# Side-chain changes in a minibinder against an IrrE N-terminal-like domain

The binder covered a surface of strands, loops and helical segments on an IrrE N-terminal-like domain-containing protein from Desulfallaceae. Two helices of the 84-residue minibinder lay against this mixture of nonpolar and polar side chains.

Target sequence: MAERVYQFLINFVANCNISVVYLPLKQITGYDINGLFIHSDIHDSIFIDEDLPLAKKCFVLAHELGHYVLHRRYMNGIWAKSYCLKNNKSWKMRKEAEADRFAYRLLVLVKKLILNGSRRGYRGVYRTYRIAK

Starting binder sequence: DRRRRVYRRLMRFIKRLFDYIMDNPDGLTPDEKRLATPAFNPFEELYDMLRGGELDEEDVDRLFERLERLFRRLERLRRRRRRR

Computed backbone of the complex, before any changes:
Amino acid sequence: MAERVYQFLINFVANCNISVVYLPLKQITGYDINGLFIHSDIHDSIFIDEDLPLAKKCFVLAHELGHYVLHRRYMNGIWAKSYCLKNNKSWKMRKEAEADRFAYRLLVLVKKLILNGSRRGYRGVYRTYRIAK
Amino acid sequence: DRRRRVYRRLMRFIKRLFDYIMDNPDGLTPDEKRLATPAFNPFEELYDMLRGGELDEEDVDRLFERLERLFRRLERLRRRRRRR
Repeated sequence: MAERVYQFLINFVANCNISVVYLPLKQITGYDINGLFIHSDIHDSIFIDEDLPLAKKCFVLAHELGHYVLHRRYMNGIWAKSYCLKNNKSWKMRKEAEADRFAYRLLVLVKKLILNGSRRGYRGVYRTYRIAK
Repeated sequence: DRRRRVYRRLMRFIKRLFDYIMDNPDGLTPDEKRLATPAFNPFEELYDMLRGGELDEEDVDRLFERLERLFRRLERLRRRRRRR
């Protein structure tokens, strides 16, 4: 299941023109970072800690995709959960909670689509989140 | 090993960039965002070369030179901001 969910999310992210980069983020930075989302006018990227288990990589992908869908127009370009905690900003903490909630909902939907195998279901995900194919 | 050396250098650069990002309590200005975001492009090219591409020495040197130039411009912008 986790492998199929992962492949769905990677394909979904690629259709959004988002690059995914795997690095030992915690090890090299010293910060407790599982991932981050980078938004610019010309390109979007998700960085994921490469040492995470596959199921957790799925959650991180979905979480960062939540920033893409919900928050990209507000952001100064870079989101990292450790940054929000360090600065103790309740607004950014609320946005992190929104991204977590998005991730949970998306993962439930993706698992249902995989079990049912419906092509219309996949199209529904793109329409629901207003993401180009 | 040449590939390992490039990898270590790339990891040191990404740490410098994360330290820069985490030290901005008010977030990045539009100018800083405009400069910081393109810095990830040569990083991603180097990352792709390391994953299975060919390591062309001239391309590696050119990409690191781009990364260092962009980072130096970011540092100059931050210094001007703090001095005002």

All structures and binding effects described here were computed, and would need experiments to confirm them. Each variant was compared with the parent sequence, the best design up to that point. Changed residues belong to the binder, and their contact partners to the target.

## Phenylalanine 18 to glutamate, aspartate 26 to glutamate, glutamate 44 to aspartate

In the first helix, Phe18 rested against target Thr29, Ile33 and Leu36, and Asp26 grazed Lys89. In the second, Glu44 hydrogen-bonded to His43 and Ser45. The variant underperformed in silico and could not be placed reliably. Burying a charge or shortening a hydrogen-bonding side chain could each have been responsible.

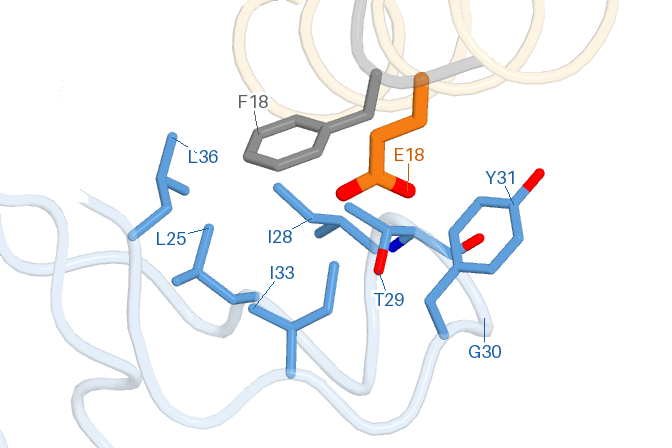
Phenylalanine 18 to glutamate, overlaid on the earlier pose, with the old side chain gray, the new orange, and target residues including Thr29, Ile33 and Leu36 blue. Throughout, dashed lines are the polar contacts of just the one model drawn; the description keeps to bonds found in a majority of the models.

## Tyrosine 7 to leucine

Tyr7, in the first helix, only brushed target Pro24 and Glu50. Predicted affinity was lower, and the binding position became uncertain. Such light contacts did not explain the loss.

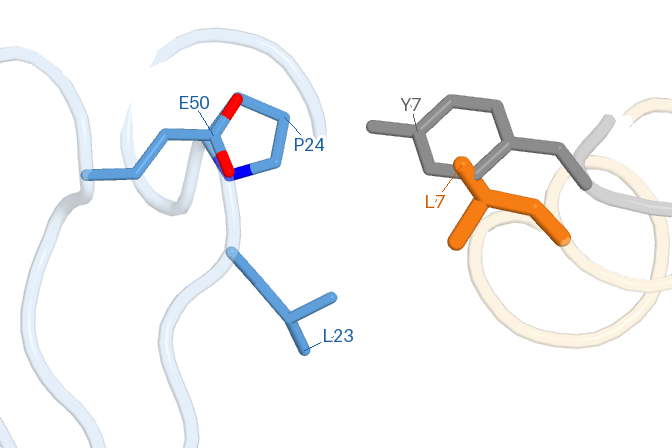
Tyrosine 7 to leucine, beside target Leu23, Pro24 and Glu50.

## Proline 25 to glutamate, leucine 28 to methionine

Pro25, in the first helix, grazed target Asn87, while Leu28, in a loop, had no steady partner. The variant outperformed in silico and became the parent sequence. Glu25 still grazed Asn87, Met28 brushed Tyr83, and binder Thr37 gained Ile38. Removing proline may have steadied the helix, although neither change was tested alone.

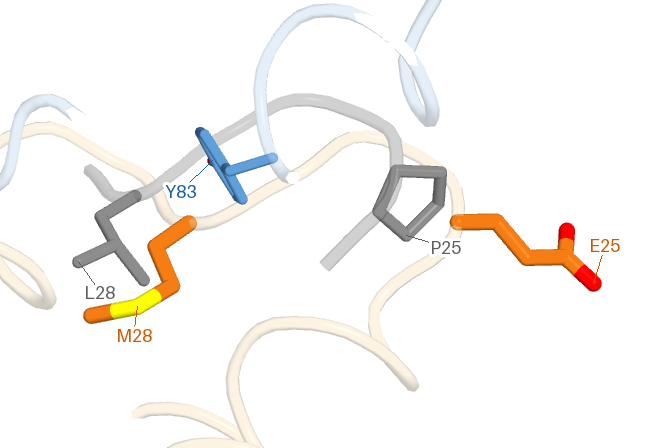
Proline 25 to glutamate and leucine 28 to methionine, with the old binder overlaid on the new pose and target Tyr83 drawn.

## Threonine 37 to alanine

Thr37, in the second helix, lay against target Ile38 and Ser40. Predicted affinity rose, and alanine was kept. Ala37 touched Ser40 and Gly77, while binder Ile21 lost Tyr83. A small, helix-favoring residue probably suited this close approach.

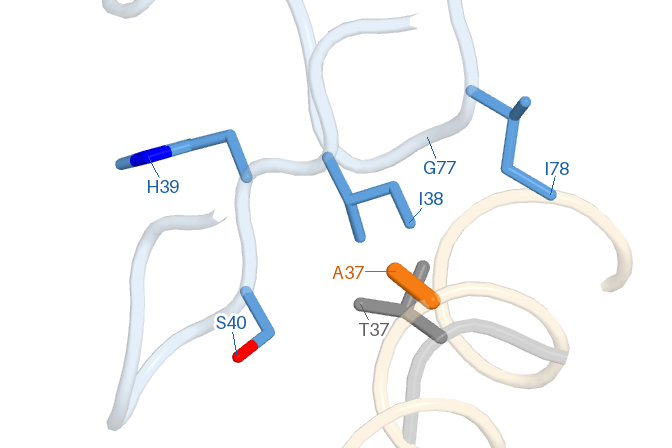
Threonine 37 to alanine, near target Ile38, Ser40 and Gly77.

## Methionine 22 to glutamate

Met22, in the first helix, contacted target Tyr31 and Ile33. By the model, the variant was far less likely to bind. Glu22 retained only Tyr31, although binder Ile21 regained Tyr83. A carboxylate was presumably costly in these nonpolar surroundings.

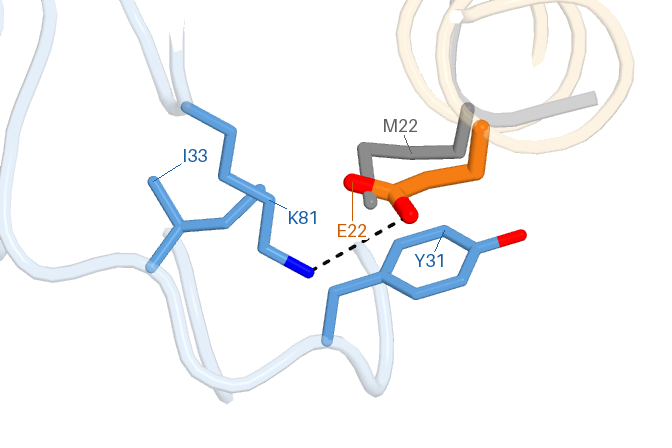
Methionine 22 to glutamate, with target Tyr31, Ile33 and Lys81.

## Asparagine 41 to tryptophan

Asn41, in the second helix, sat against target Ile42 and His43. This variant underperformed in silico. Trp41 kept only His43, and binder Lys15 lost its packing against Thr29. The rigid indole may have been too bulky.

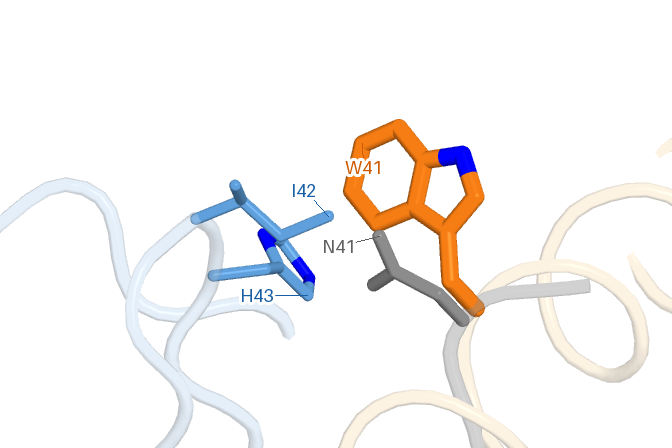
Asparagine 41 to tryptophan, beside target Ile42 and His43.

## Aspartate 23 to phenylalanine, alanine 37 to phenylalanine

Asp23, in the first helix, skimmed target Tyr31, and Ala37 touched Ser40 and Gly77. Predicted affinity fell sharply. Phe23 found no steady partner, while Phe37 met Gly77 and Ile78. Elsewhere, binder Asp26 gained a salt bridge to Lys89 and Pro38 reached Ile42, but Lys15, Met22 and Phe40 each lost packing. Crowding at position 37 was a plausible, though not isolated, cause.

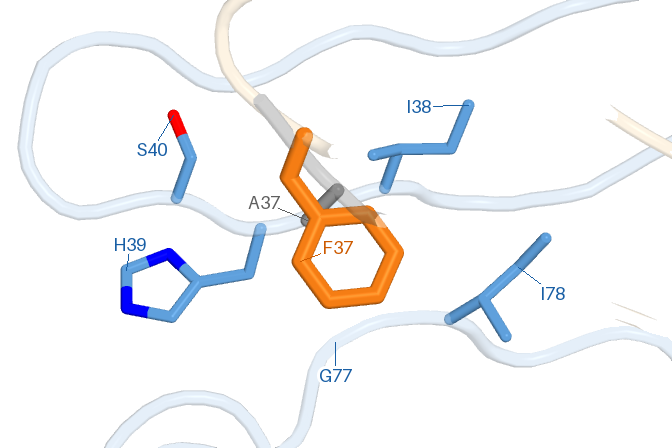
Alanine 37 to phenylalanine, near target Ser40, Gly77 and Ile78.

## Arginine 34 to asparagine

Arg34, in the second helix, leaned on target Asn76, and their backbones shared a hydrogen bond. Predicted affinity was essentially unchanged, so arginine stayed. Asn34 also hydrogen-bonded to Asn76, suggesting that the long, charged side chain was dispensable.

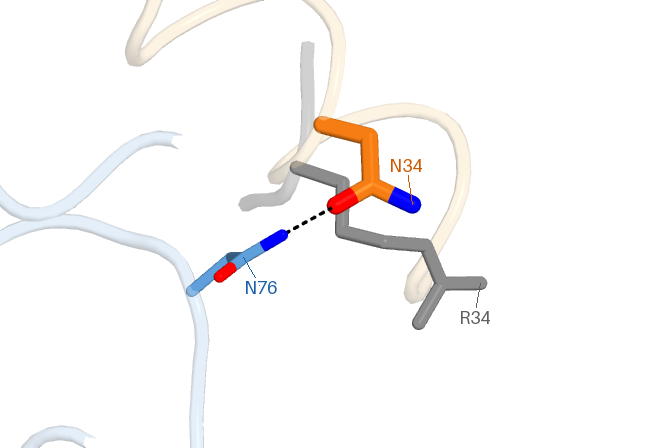
Arginine 34 to asparagine, beside target Asn76.

## Methionine 11 to tyrosine

Met11, in the first helix, nestled against target Leu23 and Ile28. The model judged the variant less likely to bind. Tyr11 exchanged Leu23 for Pro24. Binder Ile14 gained Leu23 and Ile28, but Phe43 lost Leu23 and Phe47, and Ala37 lost Gly77. The stiff ring apparently disturbed the second helix's fit.

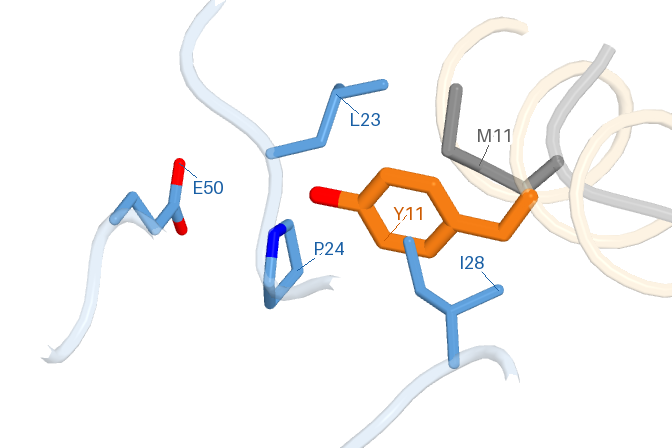
Methionine 11 to tyrosine, among target Leu23, Pro24, Ile28 and Glu50.

## Asparagine 41 to leucine

Asn41 still adjoined target Ile42 and His43. With leucine, predicted affinity was higher, and the change was carried forward. Leu41 kept both partners, probably offering Ile42 a nonpolar surface without tryptophan's bulk.

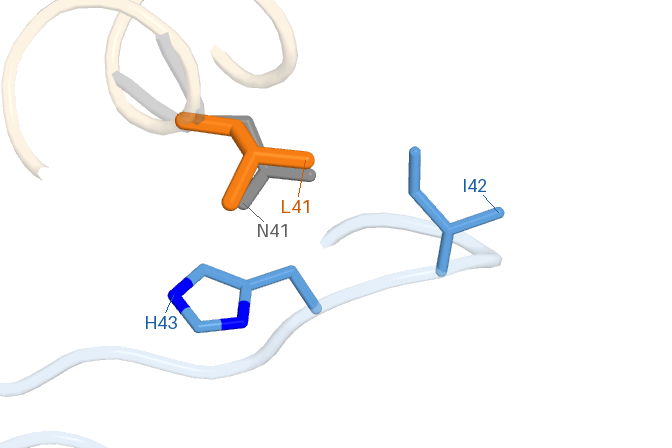
Asparagine 41 to leucine, beside target Ile42 and His43.

## Methionine 22 to lysine

Met22 now contacted target Tyr31, Ser82 and Tyr83, with a backbone hydrogen bond to Lys86. The variant underperformed badly in silico. Lys22 retained only Tyr31, and binder Lys15 lost its hydrogen bond to the Thr29 backbone. Positive charge seemed no more suitable here than negative.

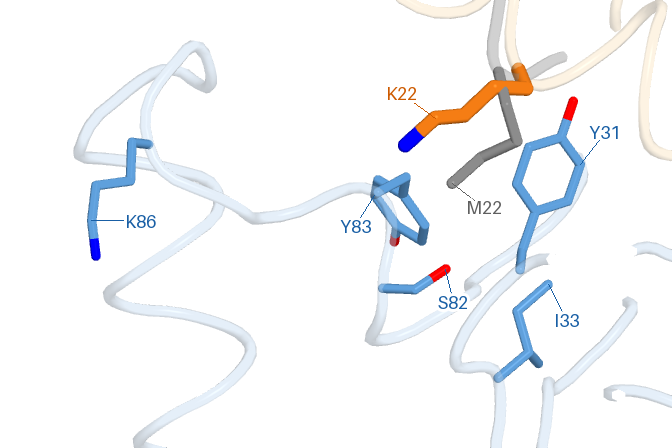
Methionine 22 to lysine, near target Tyr31, Ser82, Tyr83 and Lys86.

## Lysine 15 to isoleucine, aspartate 19 to serine, glutamate 44 to glutamine

In the first helix, Lys15 lay along target Ile28 and Thr29, hydrogen-bonding to the latter's backbone, and Asp19 hydrogen-bonded to Tyr31. Glu44 touched Val21 and Phe47 and hydrogen-bonded to His43 and Ser45. Predicted affinity was much lower, and no dependable arrangement emerged. Disrupted hydrogen bonding was a likely cause, but no single change could be blamed.

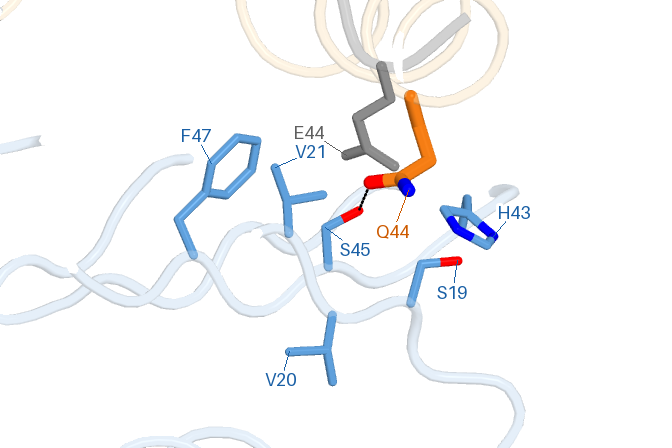
Glutamate 44 to glutamine, near target Val21, His43, Ser45 and Phe47.

## Tyrosine 7 to isoleucine, methionine 22 to glutamate, lysine 33 to arginine

Tyr7 brushed target Pro24 and Ile28, and Met22 retained the partners just described. Lys33, in the second helix, sat near the like-charged Lys92. Binding was far less likely by the model, which could not settle on a placement. Glu22, already unfavorable alone, may have sufficed.

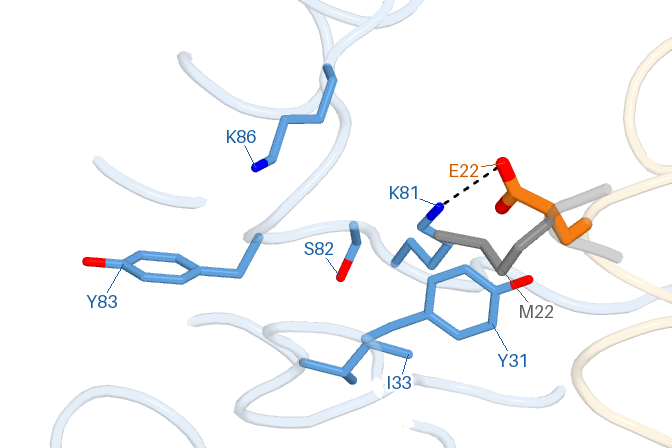
Methionine 22 to glutamate, near target Tyr31, Ser82, Tyr83 and Lys86.

## Isoleucine 14 to leucine, isoleucine 21 to phenylalanine, lysine 33 to arginine

In the first helix, Ile14 grazed target Ile28, and Ile21 contacted Ile78 and Tyr83. Lys33 remained near Lys92. The variant outperformed in silico and became the parent sequence.

Leu14 fitted against Ile28 and Phe47, and Phe21 against Gly77 and Ile78. Arg33 lay along Met75 and Asn76, hydrogen-bonding to the latter's backbone. Binder Phe18 exchanged Leu25 for Ile78, Arg34 gained Asp41 and Ala37 gained Ser40, while Asp19 and Met22 lost Tyr31. Fuller coverage of the target loop from Met75 to Ile78 may have helped, but the changes were not separated.

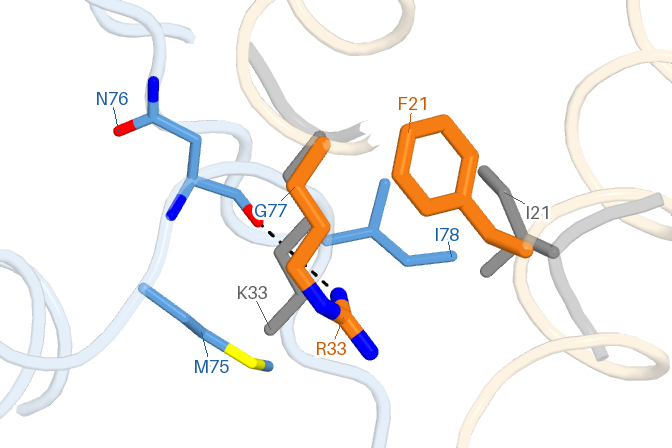
Lysine 33 to arginine and isoleucine 21 to phenylalanine beside target Met75, Asn76, Gly77 and Ile78, with the old binder overlaid on the new pose.

## Methionine 22 to glutamate, with Phe21 present

Met22 now rested on target Leu85. Predicted affinity dropped steeply. Glu22 touched Tyr31 instead, and binder Leu14, Phe18 and Phe21 lost Phe47, Ile78 and Gly77, respectively. The charge appeared to unsettle packing along the first helix.

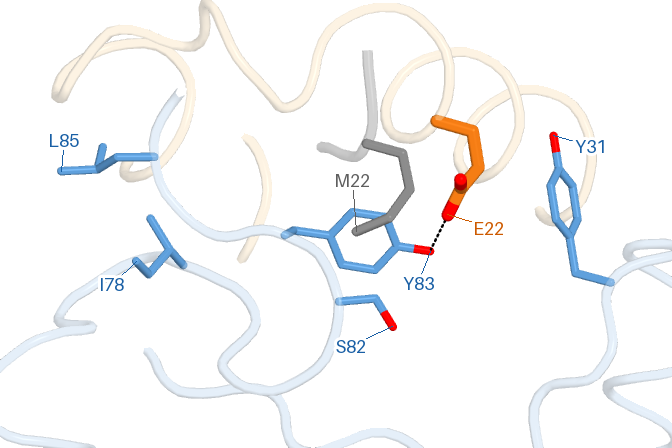
Methionine 22 to glutamate, near target Tyr31, Ile78 and Leu85.

## Methionine 22 to glutamate, alanine 36 to asparagine

Met22 again contacted target Leu85, whereas Ala36, in the second helix, had no steady partner. The variant was far less likely to bind, by the model, and its position was unresolved. Glu22 probably accounted for this, leaving the effect of Asn36 unknown.

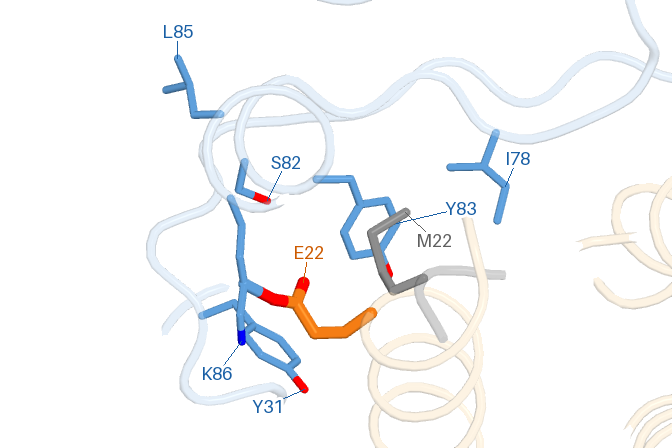
Methionine 22 to glutamate, near target Tyr83, Leu85 and Lys86.

## The resulting design and the target's preferences

The best design carried Leu14, Phe21, Glu25, Met28, Arg33, Ala37 and Leu41. It far outperformed the starting sequence in silico, with a confidently modelled interface.

Final binder sequence: DRRRRVYRRLMRFLKRLFDYFMDNEDGMTPDERRLAAPAFLPFEELYDMLRGGELDEEDVDRLFERLERLFRRLERLRRRRRRR

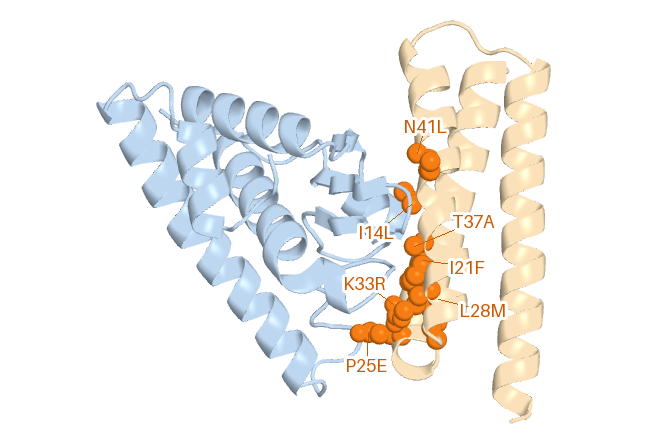
The final complex, with the target pale blue, the binder pale orange and changed side chains as orange spheres.

The predictions favored a nonpolar core: binder Met11 and Leu14 against target Ile28, Phe18 against Ile33 and Leu36, Phe21 against Ile78, and Met22 against Leu85. Binder Phe40, Phe43 and Tyr47, never varied, covered the target strands bearing Val21, Leu23, Ile38 and Phe47. Single changes supported a small residue at binder position 37 and a medium-sized aliphatic one at 41.

Polar contacts joined binder Lys15, Arg33 and Tyr47 to the target backbone, Glu44 to target His43 and Ser45, and Glu25 to target Lys92 through a salt bridge, although none was tested in isolation. The predictions argued most strongly against charge at binder position 22. They also disfavored bulky rings at 11, 41 and possibly 37, and leucine in place of Tyr7.